Nanobody mutations against a Zn-ribbon-containing protein

The target is a Zn-ribbon-containing, possibly RNA-binding protein from Lunatimonas lonarensis.

Target sequence: MQWQQKDSSRKRDTAPLKDVFDELLEAYRIKDRYNERKVVAEWESLMGKTVASRTSSISVKNRILYIRLSSGAIKKELMMHKSKVMDLIAEKYGDQVIKDIVFL

Starting nanobody, numbered sequentially along the chain: QVQLVESGGGLVQPGGSLRLSCAASGFTFSNAEMNWYRQVPGQGLEWVTSINILDFRFYADSVKGRFTVSRDNPKSTVSLQMNSLKPEDTGVYYCMADLLDDPSEEHWGQGTQVTVSS

Predicted complex (target, then binder):
């Protein structure tokens, strides 16, 4: 069954390409925002109980993950291996979700 | 079906060394965070060290610099090298596994006794 192009289909919106493109961009943005929240919500399953139980706050703003740790030693270990943490996040949630980590 | 078996405990003089081992079976070892806890007389259960799936190693302040945790994923073992042992390190040492695909379940070994006494 073939859609008509221009259609005078009297009740149809006639600017479909721009609308479809805008809908795709919004869906992509919503998916990335959702995955940002999952990084925070799933922090324990991502990093383990030891890191999670010593994480006093965790949040995302402008694709930056802010982590406050209650242990200086754990903070130092994560800072020294920041690229491993970034790779794990990118592997699980996508490489467009978090662009950097800041240890508070 | 999950099993953790600790070994390597014993009696040692202050300043001595011991190496504990924990043999694991019944789960995918590389997907578990492995932990050492100890039951010190009069002090309850105390976290000692952890090693996560990224090989990140974490230590309680009381053992930092003296203890070293390691894992051998092909052999499904976690080890604890304990150096410069003190009488306050005396206790029963437990291996514990946190399975990341089932974080509600903690799996514990039977424990191995470490006694540091002159």
């Amino acid at each position: 069954m073939q859609w008509q192009q221009k259609d005078s289909s009297r009740k149809r919106d006639t600017a479909p390409l721009k609308d479809v493109f805008d809908e795709l961009l919004e869906a992509y943005r919503i998916k990335d925002r959702y995955n940002e929240r999952k990084v925070v919500a799933e922090w324990e399953s991502l990093m383990g109980k030891t890191v999670a139980s010593r994480t006093s706050s965790i949040s995302v703003k402008n694709r930056i993950l802010y982590i406050r740790l209650s242990s200086g030693a754990i903070k130092k270990e994560l800072m020294m291996h920041k690229s491993k943490v970034m790779d794990l996040i990118a592997e699980k949630y996508g490489d467009q979700v978090i662009k950097d980590i800041v240890f508070l | 079906q999950v099993q953790l078996v600790e070994s390597g405990g014993g009696l040692v003089q202050p300043g001595g060394s011991l190496r504990l081992s924990c043999a694991a079976s019944g789960f995918t070892f590389s997907n578990a965070e492995m932990n050492w806890y100890r039951q010190v007389p009069g002090q309850g259960l105390e976290w000692v060290t952890s090693i996560n799936i990224l090989d990140f190693r974490f230590y309680a302040d009381s053992v930092k610099g003296r203890f070293t945790v390691s894992r051998d994923n092909p052999k499904s073992t976690v080890s604890l090298q304990m150096n410069s042992l003190k009488p306050e390190d005396t206790g029963v040492y437990y291996c514990m596994a946190d399975l990341l695909d089932d974080p509600s379940e903690e799996h514990w070994g039977q424990g191995t006794q470490v006694t540091v006494s002159s």

All structures here are models, so every effect on binding is a prediction rather than a measurement.

1. What does E33S/S50Y do to the starting binder? Its Glu33 in CDR1 and Ser50 in CDR2 have no assignable partners, because the starting complex cannot be modeled reliably. Predicted affinity is lower. The variant trades an acid for a small hydroxyl and adds an aromatic ring, but its placement is also uncertain, so contacts offer no explanation.

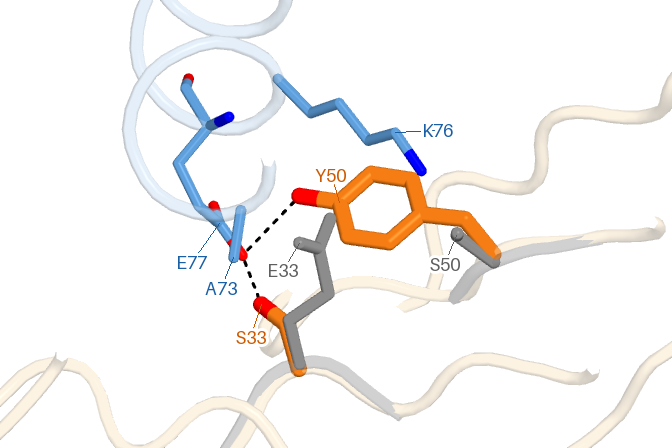
E33S/S50Y near target Ala73, Lys76 and Glu77, with the old binder superposed on the new pose, old side chains gray, new ones orange and target residues blue. Throughout, dashed lines are the polar contacts of just the one model drawn; the text counts only contacts that most of the models share.

2. How does E33D/F56T fare? It shortens the binder's Glu33 and makes Phe56 in CDR2 small and polar; neither has known contacts. The pair is computed to be unfavorable. Again no dependable binding mode emerges, and the starting design remains the current lead.

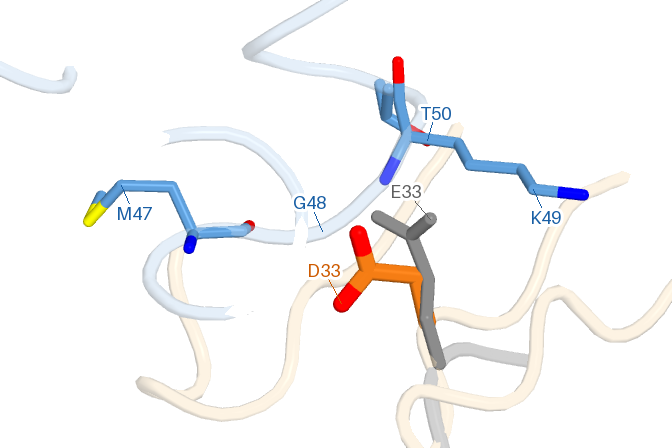
E33D beside target Met47, Gly48, Lys49 and Thr50.

3. What about F56L/F58Y? Both phenylalanines sit in the binder's CDR2, with no established partners. Making one aliphatic and giving the other a hydroxyl is predicted to diminish binding. The variant's position on the target is unresolved, leaving the cause open.

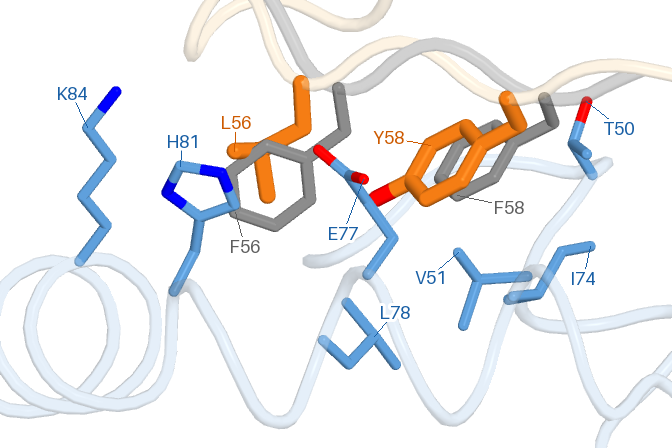
F56L/F58Y with target Thr50, Val51, Ile74, Leu78 and His81.

4. How does the binder respond to E33M/F58L? An acid and an aromatic ring, neither reliably placed, give way to flexible hydrophobic side chains. Predicted affinity is lower than the current lead's. There is still no trustworthy interface to interpret, and both mutations are dropped.

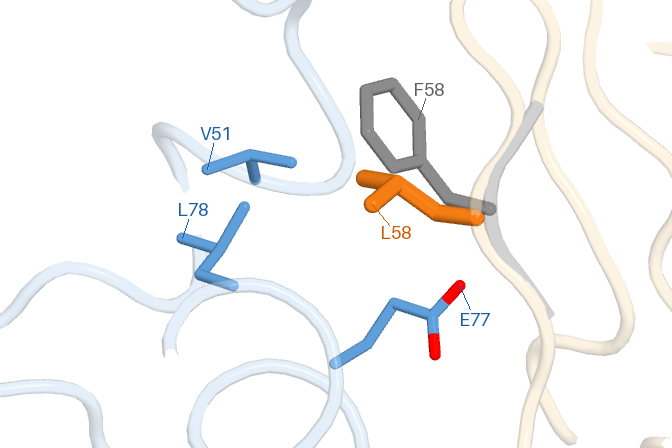
F58L near target Val51, Glu77 and Leu78, with the old binder superposed on the new pose.

5. What comes of F56I/L100H? The binder's Phe56 and its CDR3 residue Leu100 have no defined contacts in the current lead. The combination is predicted to boost binding, and both mutations are carried forward. The nanobody now docks convincingly, with Ile56 against target His81 and His100 against target Glu44, Ser45, Gly48 and Lys49. A compact branched side chain may suit the helix bearing His81, and histidine may suit the polar patch, but their contributions cannot be separated.

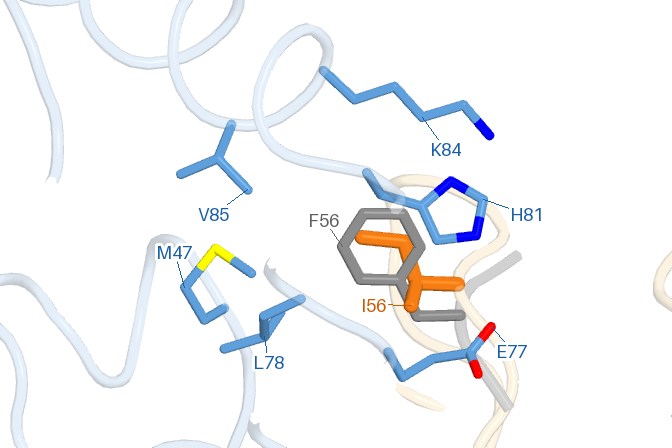
F56I among target Met47, Leu78, His81, Lys84 and Val85.

6. What is the effect of L54I/I56F? In CDR2, the binder's Leu54 rests on target Met47, Lys84, Val85 and Leu88 and makes a backbone hydrogen bond to Lys84, while Ile56 meets His81. The variant is computed to be unfavorable. The restored Phe56 reaches target Met47, Leu78, His81, Lys84 and Val85, whereas Ile54 keeps only the hydrogen bond and the Leu88 contact. The ring may crowd its neighbor, so touching more residues need not mean a better fit.

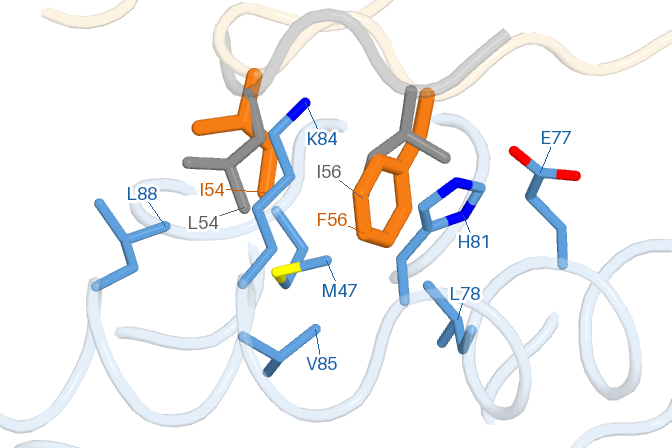
L54I/I56F against target Met47, His81, Lys84, Val85 and Leu88.

7. What happens with S50P/D98N? The binder's Ser50 touches and hydrogen-bonds to target Thr50. Its Asp98, in CDR3, forms a salt bridge with target Lys49 but lies close to the like charge of Glu44. Predicted affinity is much lower, and the model no longer finds a reliable pose. Proline lacks the hydroxyl and may distort the strand, while asparagine gives up the salt bridge; either could be responsible.

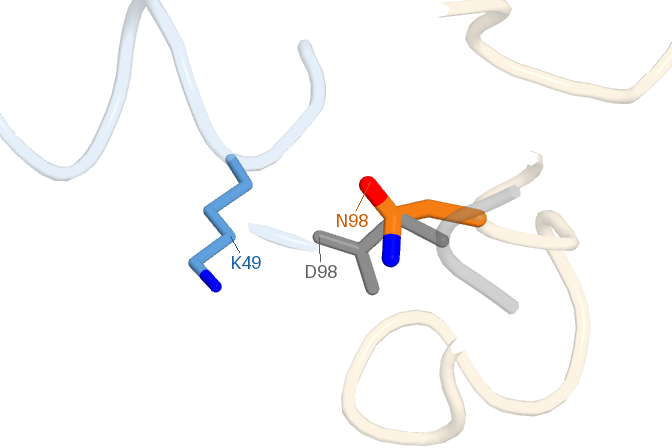
D98N next to target Lys49.

8. Where does S50N/L54G leave the binder? Its Ser50 bonds to target Thr50, and its Leu54 covers the largely nonpolar patch of target Met47, Lys84, Val85 and Leu88. The pair is predicted to diminish binding sharply. Docking becomes uncertain, plausibly because glycine leaves that patch bare or because asparagine is too large for serine's place.

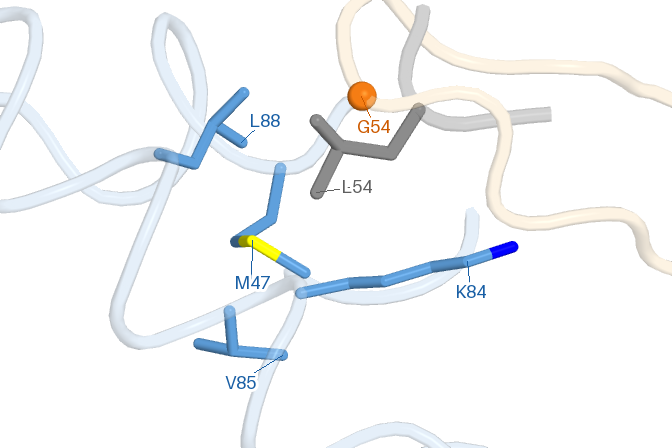
L54G facing target Met47, Lys84, Val85 and Leu88.

9. How does N52L/R57T compare with the current lead? In CDR2, the binder's Asn52 hydrogen-bonds to the backbone of target Met47, and Arg57 only grazes target Glu77. The variant is computed to be strongly unfavorable and has no well-defined placement. Leucine's branched shape may fit poorly, or Arg57 may help through its charge or by supporting the loop.

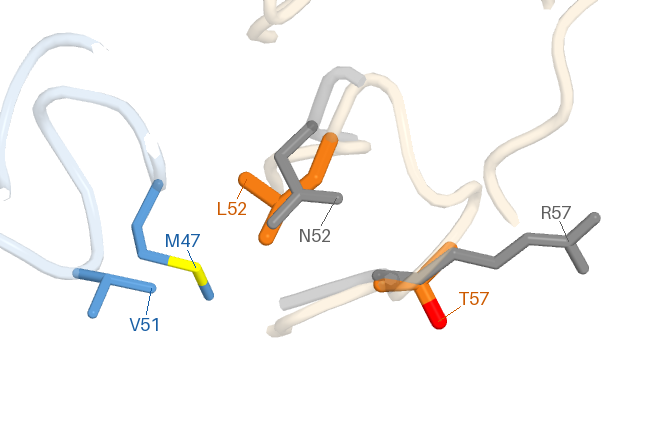
N52L/R57T with target Met47 and Val51.

10. What follows from S50T/L54R? The binder's Ser50 again starts out bonded to target Thr50, and Leu54 lies against target Met47, Lys84, Val85 and Leu88. Predicted affinity is far lower, with no credible binding mode. Arginine would bring a positive charge onto nonpolar residues beside target Lys84. Threonine keeps a hydroxyl, but its extra methyl may crowd the contact.

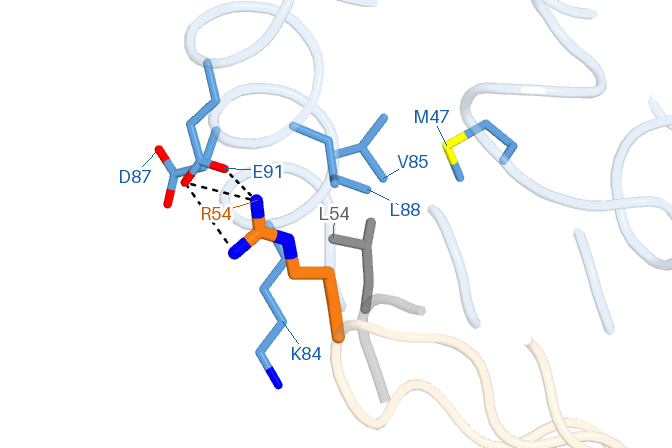
L54R near target Met47, Lys84, Val85, Asp87, Leu88 and Glu91.

11. What does E33Y/R57N change? The binder's Glu33 sits against target Gly48 and hydrogen-bonds to the backbone of Lys49 and Thr50, as well as to the Thr50 side chain. Its Arg57 just brushes target Glu77. The mutations are predicted to diminish binding greatly, and the pose becomes unreliable. A carboxylate is well suited to the exposed backbone NH groups at the start of a helix, an arrangement tyrosine probably cannot copy, though losing Arg57 may also matter.

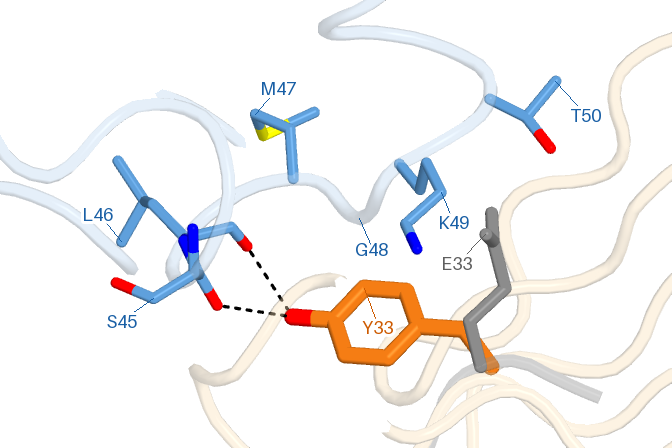
E33Y beside target Met47, Gly48, Lys49 and Thr50.

12. How does L54I/D98Q turn out? The binder's Leu54 occupies the patch around target Val85 and Leu88, and Asp98 pairs with target Lys49 while sitting near Glu44. Predicted affinity is higher, making this the current lead. Ile54 contacts target Lys84 and Leu88 and keeps the backbone hydrogen bond. Gln98 still touches target Lys49 and hydrogen-bonds to its backbone and to Glu44. Elsewhere, binder Asn35 gains a bond to target Thr50, framework Trp47 meets target Arg54, and His100 bonds to target Ser45, while Asn52 loses its bond to Met47. Replacing repulsion with a hydrogen bond plausibly outweighs the lost salt bridge, although Gln98 is not tested alone.

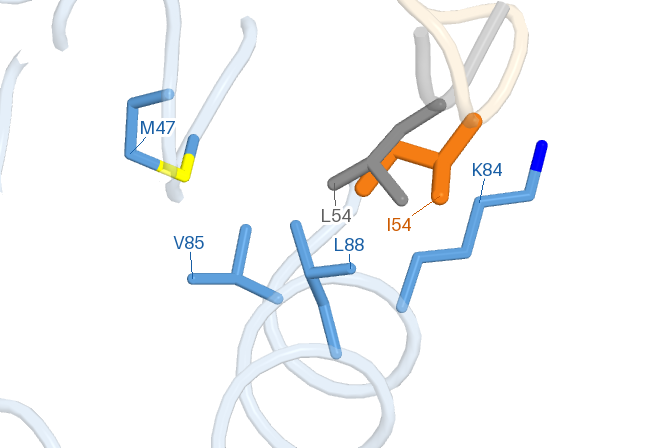
L54I against target Met47, Lys84, Val85 and Leu88.

13. What results from S50I/Q98E? The binder's Ser50 bonds to target Thr50, and Gln98 links target Glu44 with the Lys49 backbone. This pair is computed to be highly unfavorable, and the complex can no longer be placed with confidence. Isoleucine adds bulk and removes a hydroxyl, while glutamate probably renews the repulsion with target Glu44 and cannot donate a hydrogen bond to it.

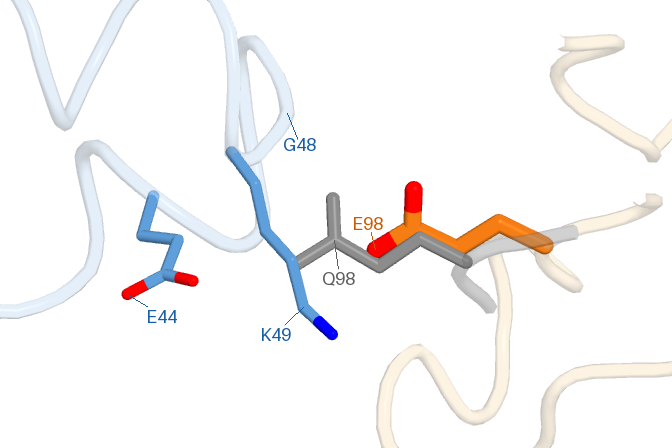
Q98E near target Glu44, Gly48 and Lys49.

14. What about I56V/P103T? The binder's Ile56 leans on target His81, and Pro103 in CDR3 lies against target Glu44 and Ser45. Predicted affinity is much lower. Val56 still reaches His81, Thr103 hydrogen-bonds to Glu44 but leaves Ser45, and Ile54 picks up target Val85, while His100 loses its backbone bond to Ser45. These modest shifts hardly explain so large a drop, though proline may have been holding CDR3 in shape.

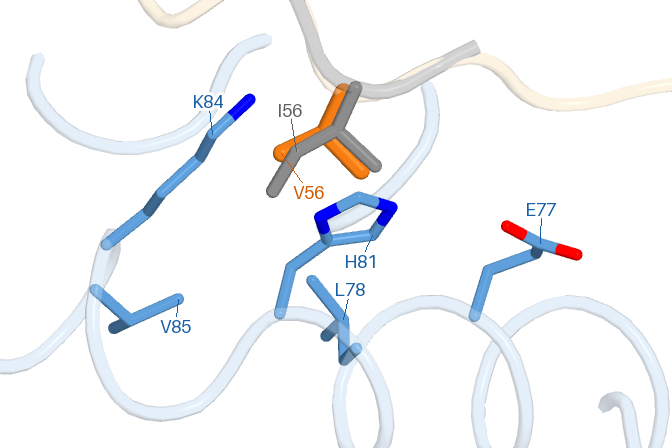
I56V with target Glu77, Leu78, His81, Lys84 and Val85.

15. How does N52M/H100L perform? In the current lead, binder Asn52 scarcely reaches target Met47, and His100 hydrogen-bonds to target Ser45 and touches Leu46. The variant is predicted to boost binding substantially and becomes the current lead. Met52 nestles against target Met47, and the restored Leu100 keeps a backbone bond to Ser45. Binder Ile56 gains contact with target Lys84 as Ile54 loses its bond there. Unbranched methionine may adapt to this nonpolar spot better than the leucine in variant 9, but both variants carry a second mutation. Histidine at 100 is evidently not required for the modeled pose.

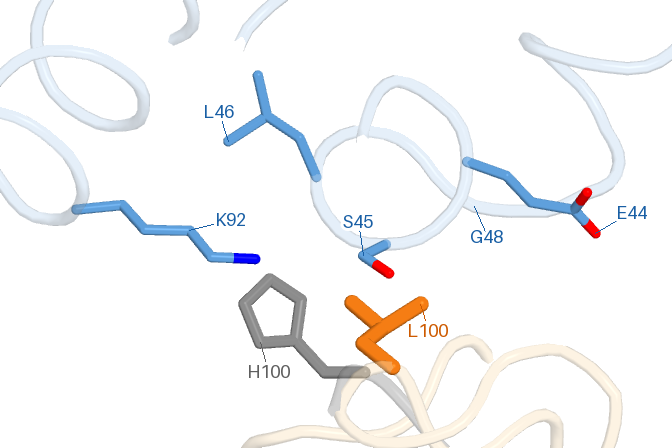
H100L near target Glu44, Ser45, Leu46, Gly48 and Lys92.

16. What does R57I/F58V do? The binder's Arg57 makes only marginal contact with target Glu77, while Phe58 spans target Thr50, Val51, Ile74, Glu77 and Leu78. Predicted affinity is far lower, and no dependable pose remains. Valine is probably too small to fill the ring's place between the helices, although every variant that replaces Arg57 also fares poorly.

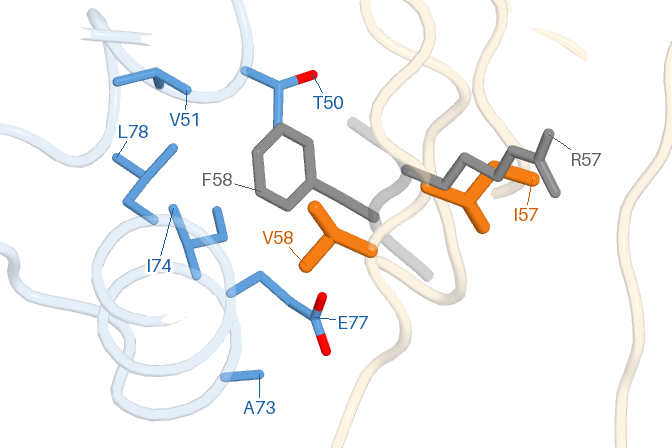
R57I/F58V with target Thr50, Val51, Ile74, Glu77 and Leu78.

The best design overall is variant 15, which carries N52M/L54I/F56I/D98Q relative to the start. Its predicted affinity is far higher than the starting nanobody's, and its interface is modeled with confidence.

Final sequence: QVQLVESGGGLVQPGGSLRLSCAASGFTFSNAEMNWYRQVPGQGLEWVTSIMIIDIRFYADSVKGRFTVSRDNPKSTVSLQMNSLKPEDTGVYYCMAQLLDDPSEEHWGQGTQVTVSS

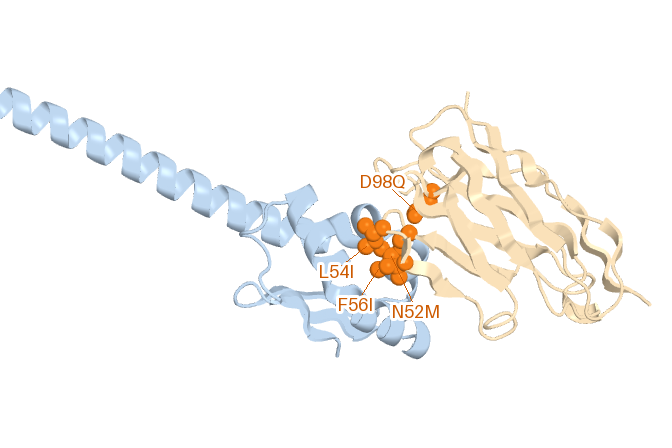
The final complex, with the target pale blue, the binder pale orange and side chains that differ from the start as orange spheres.

The predictions favor a binder that serves two neighboring surfaces. The largely nonpolar one takes hydrophobic CDR2 side chains: Met52 on target Met47, Ile53 and Ile54 around target Leu88, compact Ile56 at target His81 and Lys84, and aromatic Phe58 over target Val51, Ile74 and Leu78.

The polar surface, from target Glu44 to Thr50, calls for well-placed hydrogen bonds. Binder Glu33 engages the Lys49 and Thr50 backbone, Asn35 and small Ser50 bond to Thr50, and neutral Gln98 bridges Glu44 and Lys49. Binder Leu100 and Pro103 meet target Ser45, Glu106 supplies a salt bridge to Lys49, and Trp47 rests on target Thr50 and Arg54.

The predictions argue against replacing binder Glu33, Ser50, Arg57, Phe58 or Pro103, and against glycine or arginine at 54, an aromatic ring at 56 or an acid at 98. Because every variant changes two residues, these preferences are inferences from pairs.